Substitutions in a nanobody against a LytTr domain

The target was a LytTr DNA-binding domain protein from Bacillota, possibly a single domain of a larger chain.

Target sequence: MPLEDGVELLDYDEVVRIYSEDKKILLDTINATYTTRLKLYELEERLGDLQFIAISRSEIINLNYVKRLDLSFTGTIAVEFKNGATSYVARRHLKNFKKALGL

Starting nanobody: QVQLVESGGGLVQAGGSLRLSCAASGSNSIIADMGWYRQAPGKQRELVAAITITGKTNYADSVKGRFTLSRDNAKNTVYLQMNSLKPEDTAVYYCNVEQSPDYWGQGTQVTVSS

Backbone model:
Amino acid sequence: MPLEDGVELLDYDEVVRIYSEDKKILLDTINATYTTRLKLYELEERLGDLQFIAISRSEIINLNYVKRLDLSFTGTIAVEFKNGATSYVARRHLKNFKKALGL
Amino acid sequence: QVQLVESGGGLVQAGGSLRLSCAASGSNSIIADMGWYRQAPGKQRELVAAITITGKTNYADSVKGRFTLSRDNAKNTVYLQMNSLKPEDTAVYYCNVEQSPDYWGQGTQVTVSS
Repeated sequence: MPLEDGVELLDYDEVVRIYSEDKKILLDTINATYTTRLKLYELEERLGDLQFIAISRSEIINLNYVKRLDLSFTGTIAVEFKNGATSYVARRHLKNFKKALGL
Repeated sequence: QVQLVESGGGLVQAGGSLRLSCAASGSNSIIADMGWYRQAPGKQRELVAAITITGKTNYADSVKGRFTLSRDNAKNTVYLQMNSLKPEDTAVYYCNVEQSPDYWGQGTQVTVSS
């Protein structure tokens, strides 16, 4: 079953995060996870006005779905999403991430 | 244990202004959606304004155009600028962290005299 069909019908403002795993690009939403053969740069082109930001070379998150940020860790920021998932900002992305959030 | 500290309440004449602040006590390592609620005597606590970690705001209809909510993520502080105050704005104002139901401030009294 080609997953591009599911992604073409997906409203990108429902997407919580986009990340790579096992050579596939995954898109988490509040309710489900989808996969696609599209590359991250192609998905970035489709994101338009959405508040997506890269937090590592392999993960882009939607700031509208961030529930909380935990800054207590050295060398990273923990990001908790409204769907219960957690991601960590890679060291090389910290400066840009902090700037985007006024930190 | 994180505590929210409200300040800036007081007595003001109708038509006047107040600015409320809410900060986490001590060093704060958690940034989350925050809001202001108010409760007048004999009434239920009601949402006044809320703000996301990215700065998007949402206001009760009764305060739109008069109140402005902003935040400073570096200080983990939210500010409620209340202009054109009316006697019906009289209430205790509570700061809240929306994503953590146990984190409420102690409240600050706002009294608007006619």

The site centred on a target strand, K67 to D70, and the nearby loops and helices, including the hydrophobic V66, L69, L71, L101 and L103. Numbering is sequential along each chain, rather than by an antibody scheme. All structures and binding outcomes were computed, and none was measured. Each round changed the nanobody and was compared with the parent, the best design up to that point.

1. I31→D + I53→L was expected to weaken binding greatly, and no reliable pose emerged. In the parent, I31 of CDR1 had hydrogen-bonded backbone to backbone with target L69 and rested against L71 and L103, while I53 of CDR2 met target V66 and L69. A charge among leucines was the likelier problem, though neither substitution was tested alone.

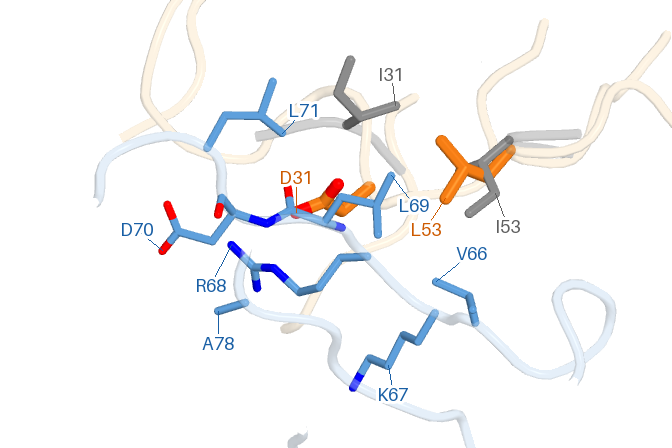
I31→D + I53→L overlaid on the parent's pose near target V66, L69 and L71, with old side chains gray, new ones orange and target residues blue. In every panel, a dashed line is a polar contact in that particular model; the text follows the consensus of the predictions, so the two can differ.

2. Predicted binding by the I31→E + D33→I variant trailed that of the parent. E31 formed a salt bridge with target R68 but gave up the L69 backbone bond and the leucine contacts, apparently a poor trade. Position 33 stayed at the margin, only grazing target K82.

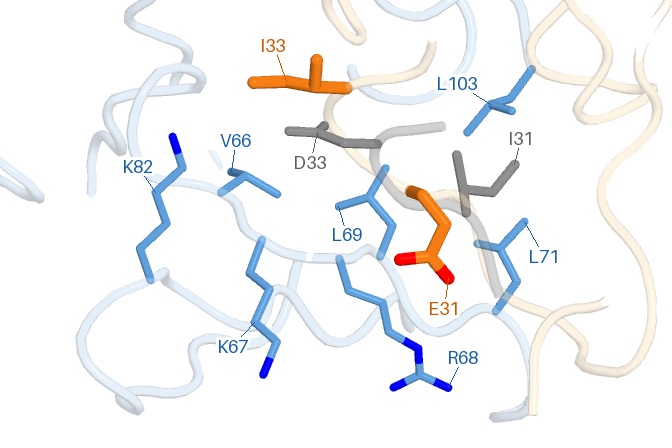
I31→E + D33→I near target R68, L69, L71 and K82.

3. I30→V + Q99→W yielded a binder modelled to grip about as firmly as the parent. The shorter V30 kept target R68 but lost D70, while W99 in CDR3 touched R68 as well as K67. The differences were either minor or offsetting, and the parent was kept.

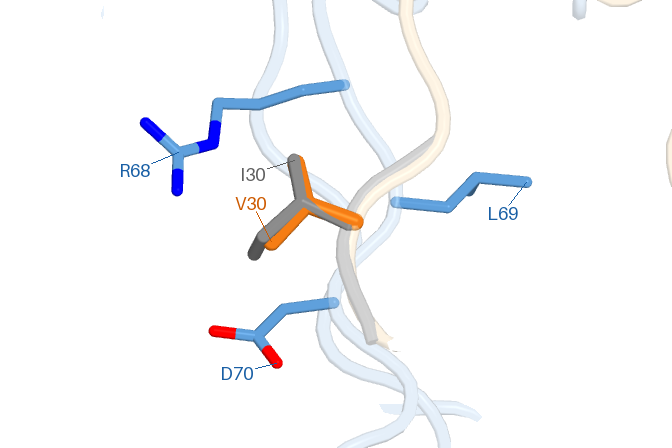
I30→V beside target R68, L69 and D70.

4. A32→K + D33→S was expected to weaken binding. K32 lay against target R68 as alanine had, and S33 hardly reached the target. Adding a positive charge and removing a negative one near target K67, R68 and K82 may have been unfavourable.

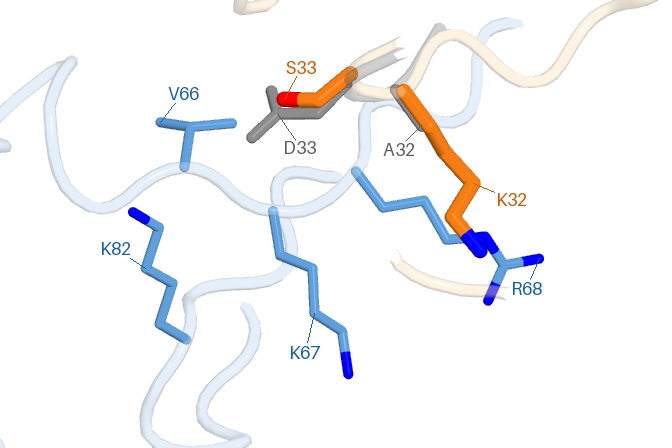
A32→K + D33→S near target K67, R68 and K82.

5. Predicted binding by the I31→Y + A32→N variant surpassed that of the parent, and it became the new parent. The pose shifted. N32, replacing an alanine that had leaned on target R68, hydrogen-bonded to the backbone of target L63, N64 and V66 and paired its own backbone with K67. Y31 lay against R68, leaving I30 to take over the L69 backbone bond and the contacts with L71 and L103. Binder N28 replaced S29 as the backbone partner of target L71, and S29 bonded to R68. The asparagine amide plausibly anchored this arrangement, but the credit belonged to the pair.

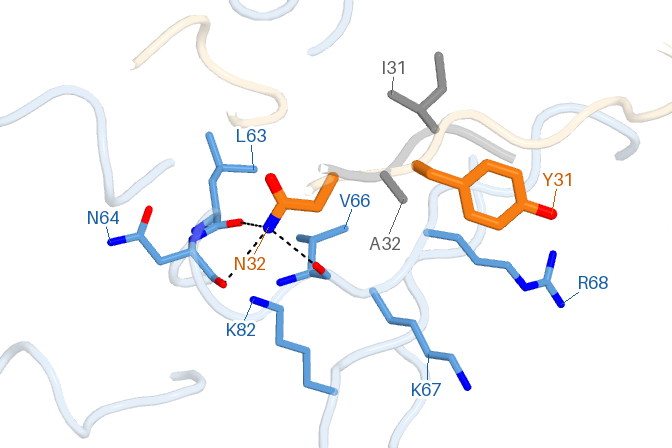
I31→Y + A32→N near target L63, N64, V66, K67 and R68, with the old binder overlaid on the new pose.

6. Y31→E + N32→E yielded a binder predicted to grip far less firmly, with no dependable pose. The ring against target R68 was gone, as was the amide at 32. A carboxylate cannot donate hydrogen bonds to backbone carbonyls as asparagine can, which may have contributed.

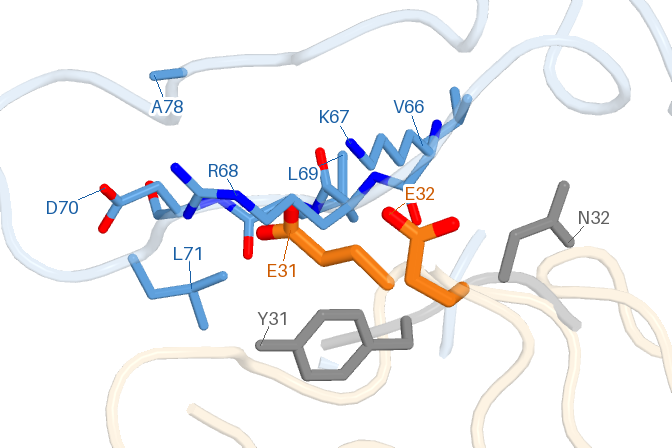
Y31→E + N32→E overlaid on the parent's pose near target V66, K67 and R68.

7. S29→I + D33→E was expected to weaken binding sharply, and the model found no convincing pose. In the parent, S29 had hydrogen-bonded to target R68 and D33 had formed a salt bridge with K82. Glutamate preserved the charge whereas isoleucine removed the hydroxyl and added bulk, making position 29 the stronger suspect.

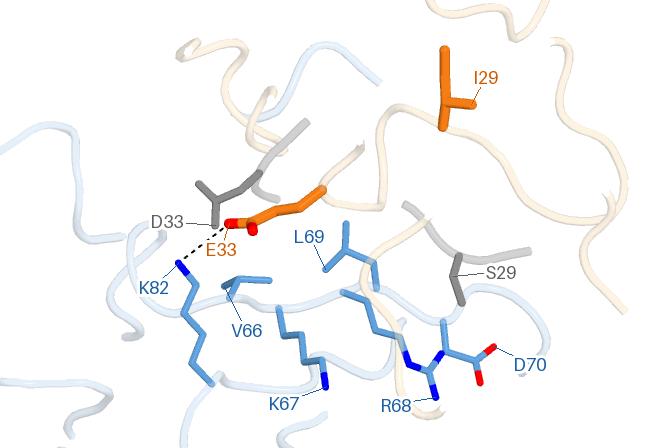
S29→I + D33→E near target R68, D70 and K82.

8. Predicted binding by the N28→R + I53→F variant resembled that of the parent, which was retained. R28 kept the backbone pairing with target L71 and added further contact there. F53 reached target V66 as well as L69 and L101, but binder N32 lost its bond to N64. The extra contacts brought no net benefit.

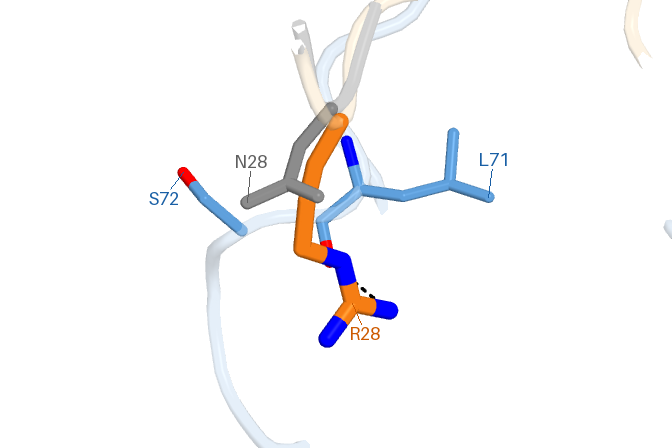
N28→R beside target L71 and S72.

9. S29→K + I30→D yielded a binder predicted to grip much less firmly, and it could not be placed with confidence. Lysine replaced the hydroxyl bonded to target R68 with a like charge, and aspartate replaced the isoleucine nestled against target L71 and L103. Either mismatch could have been responsible.

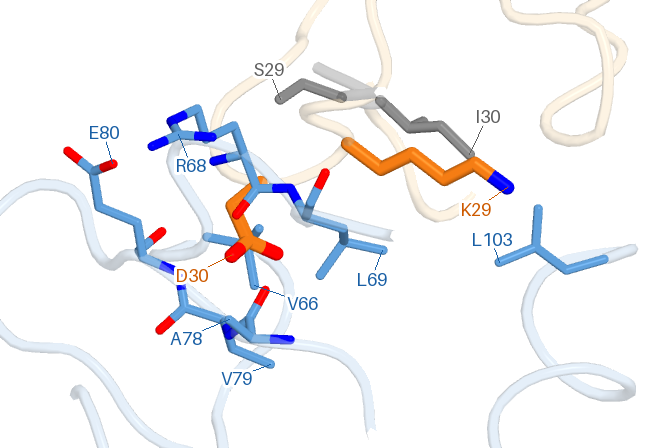
S29→K + I30→D overlaid on the parent's pose near target R68, L69 and L103.

10. N32→P + I53→V was expected to weaken binding severely. P32 touched target V66 and K67 but made none of asparagine's hydrogen bonds, since proline has neither a side-chain amide nor a backbone NH. The smaller V53 kept target L101 and lost L69. Polar and hydrophobic contacts were thus stripped away together.

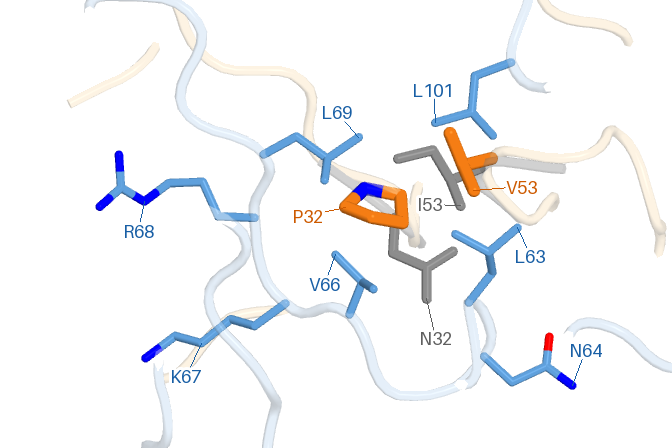
N32→P + I53→V near target L63, N64, V66, K67, L69 and L101.

11. Predicted binding by the D33→E + I53→L variant exceeded that of the parent, and both substitutions were carried forward. E33 maintained the salt bridge with target K82, and L53 added V66 to its contacts with L69 and L101. Binder I30 gained target L69 and lost L103. Leucine's shape may have fitted this hydrophobic patch better, or glutamate's reach may have helped. The result also cast more suspicion on their earlier partners, I31→D and S29→I.

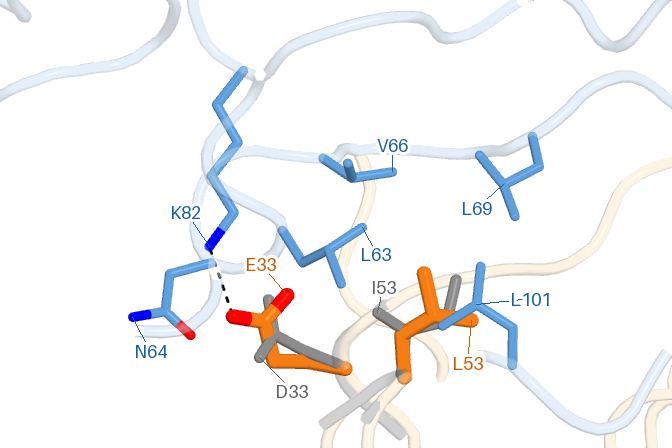
D33→E + I53→L near target V66, L69, K82 and L101.

12. Y31→D + Q99→G yielded a binder modelled to grip far more weakly than the new parent, without a trustworthy pose. Y31 had lain against target R68, and Q99 had touched K67 and bonded to its backbone. Both replacements took away side-chain surface along the strand, and this round could not separate their effects.

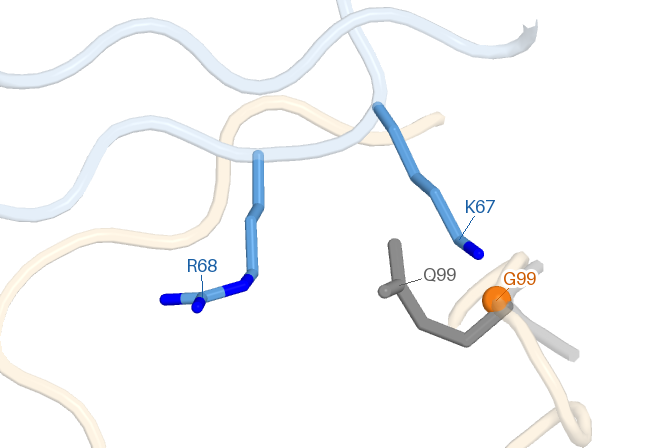
Q99→G overlaid on the parent's pose beside target K67 and R68.

13. S29→F + N32→L was expected to weaken binding greatly. F29 rested against target R68 and D70 without serine's hydrogen bond. L32 kept the backbone pairing with target K67 but lost the bonds to L63, N64 and V66, and binder E33 lost its salt bridge. Leucine is close to asparagine in size, so filling the space was apparently not enough, though F29 may have shared the blame.

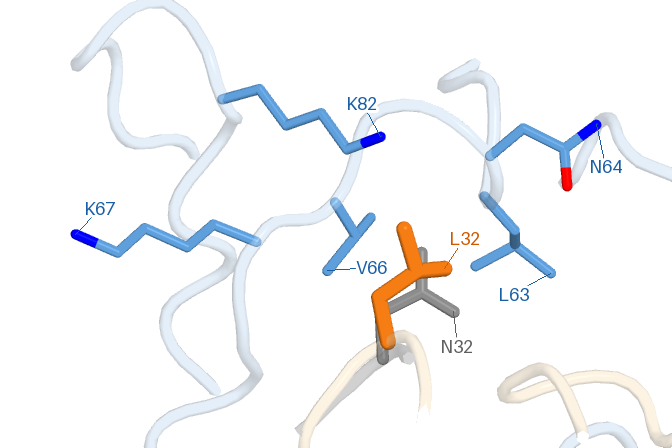
N32→L near target L63, N64, V66 and K67.

14. Predicted binding by the Y31→E + E33→N variant fell far below that of the parent. E31 gained a salt bridge with target R68, while N33 lost the one with K82. Binder N32 also lost its bond to target N64, and Q99 its bond to K67. As in round 2, pairing an acid with R68 did not seem to repay the surrounding losses.

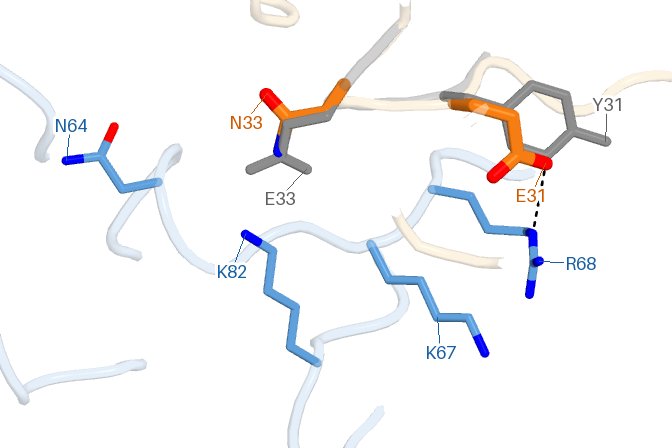
Y31→E + E33→N near target N64, K67, R68 and K82.

15. I30→K + S100→H yielded a binder predicted to grip less firmly. K30 kept the backbone bond with target L69 and touched L69, L71 and L103, but brought a charge to those leucines. In CDR3, S100 had only brushed target K67, and H100 made no lasting contact. The bond from binder N32 to target N64 and the K82 salt bridge also disappeared.

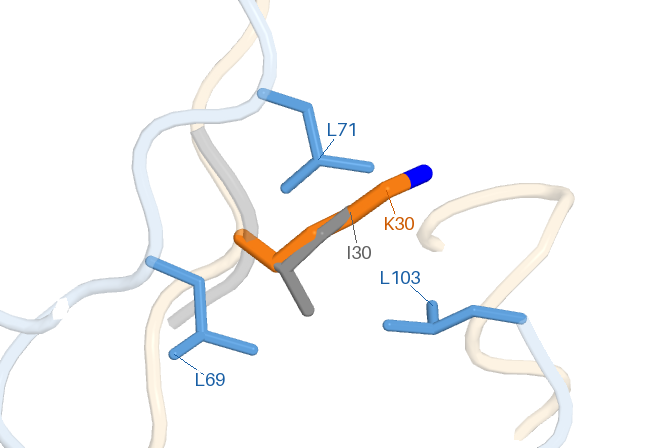
I30→K among target L69, L71 and L103.

16. S29→T + E33→I was expected to leave binding roughly as it was, so the parent stood. T29 touched target R68 without a hydrogen bond, and I33 gave up the K82 salt bridge. Binder Q99 gained a bond to R68, perhaps compensating. Neither lost interaction appeared essential, suggesting that small size mattered more at 29 than the bond itself.

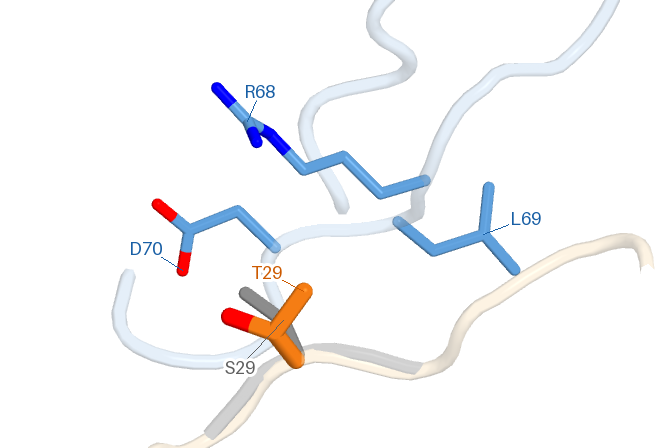
S29→T beside target R68, L69 and D70.

17. Predicted binding by the I30→F + T54→V variant lagged far behind that of the parent. F30 kept its backbone bond but moved its side-chain contact from target L69 to L103, while still touching L71. In CDR2, V54 stayed against target L63 but, lacking threonine's hydroxyl, lost the hydrogen bond and contact with Q51. An oversized ring, the missing hydroxyl or both could explain the drop.

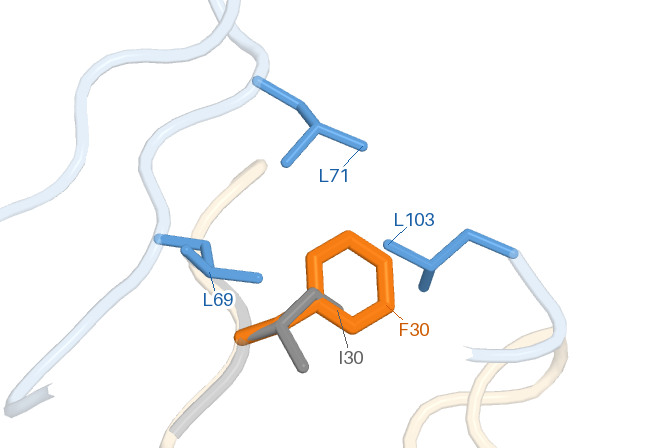
I30→F among target L69, L71 and L103.

18. N28→S + Q99→G yielded a binder modelled to grip about as firmly as the parent, and it was not adopted. S28 preserved the backbone pairing with target L71 and the contact with S72. G99 no longer held target K67, at little apparent cost, which pointed to Y31→D as the main problem in round 12.

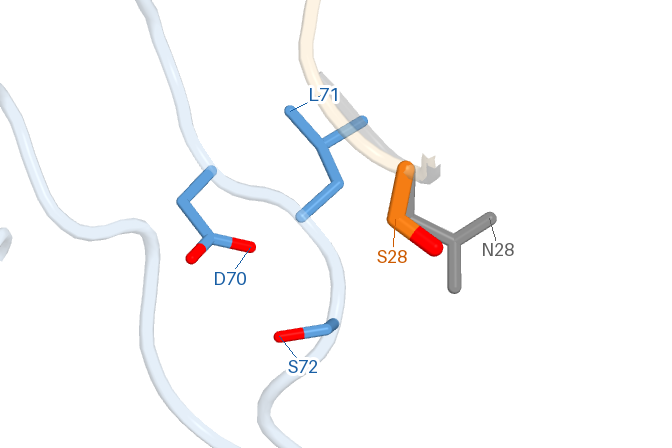
N28→S beside target D70, L71 and S72.

The best design overall came from round 11. It carried I31→Y + A32→N + D33→E + I53→L, had a confidently modelled interface, and was predicted to bind better than the starting nanobody.

Final nanobody: QVQLVESGGGLVQAGGSLRLSCAASGSNSIYNEMGWYRQAPGKQRELVAAITLTGKTNYADSVKGRFTLSRDNAKNTVYLQMNSLKPEDTAVYYCNVEQSPDYWGQGTQVTVSS

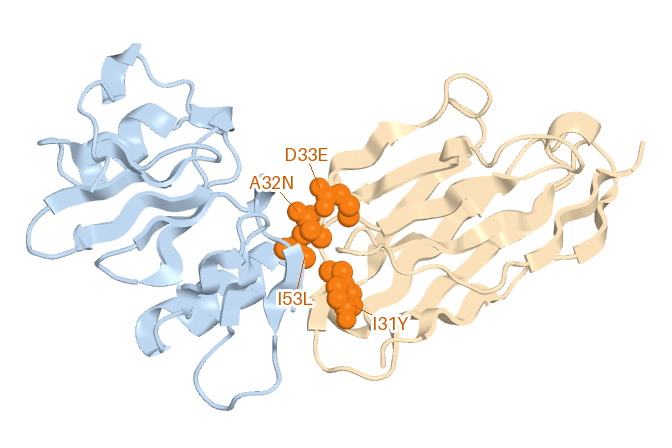
The whole final complex, with the target pale blue, the binder pale orange and the side chains that differ from the start as orange spheres.

The predictions favoured a CDR1 running along the target strand, with binder positions 28, 30 and 32 pairing backbone to backbone with target L71, L69 and K67. Within that frame they favoured a small residue at 29, isoleucine at 30 against the target leucines, tyrosine at 31 against R68, and asparagine at 32 to bond with the backbone of target L63, N64 and V66. CDR2 did best with leucine at 53 against target V66, L69 and L101 and threonine at 54 beside Q51, while framework N73 bonded to the backbone of target L101. Glutamate at 33 suited target K82 but seemed replaceable, and positions 28 and 99 tolerated very different side chains.

The predictions disfavoured designs with acids at 31, charged or aromatic residues at 30, bulky residues at 29, or replacements for N32. Because substitutions always came in pairs, these single-position preferences remain inferences.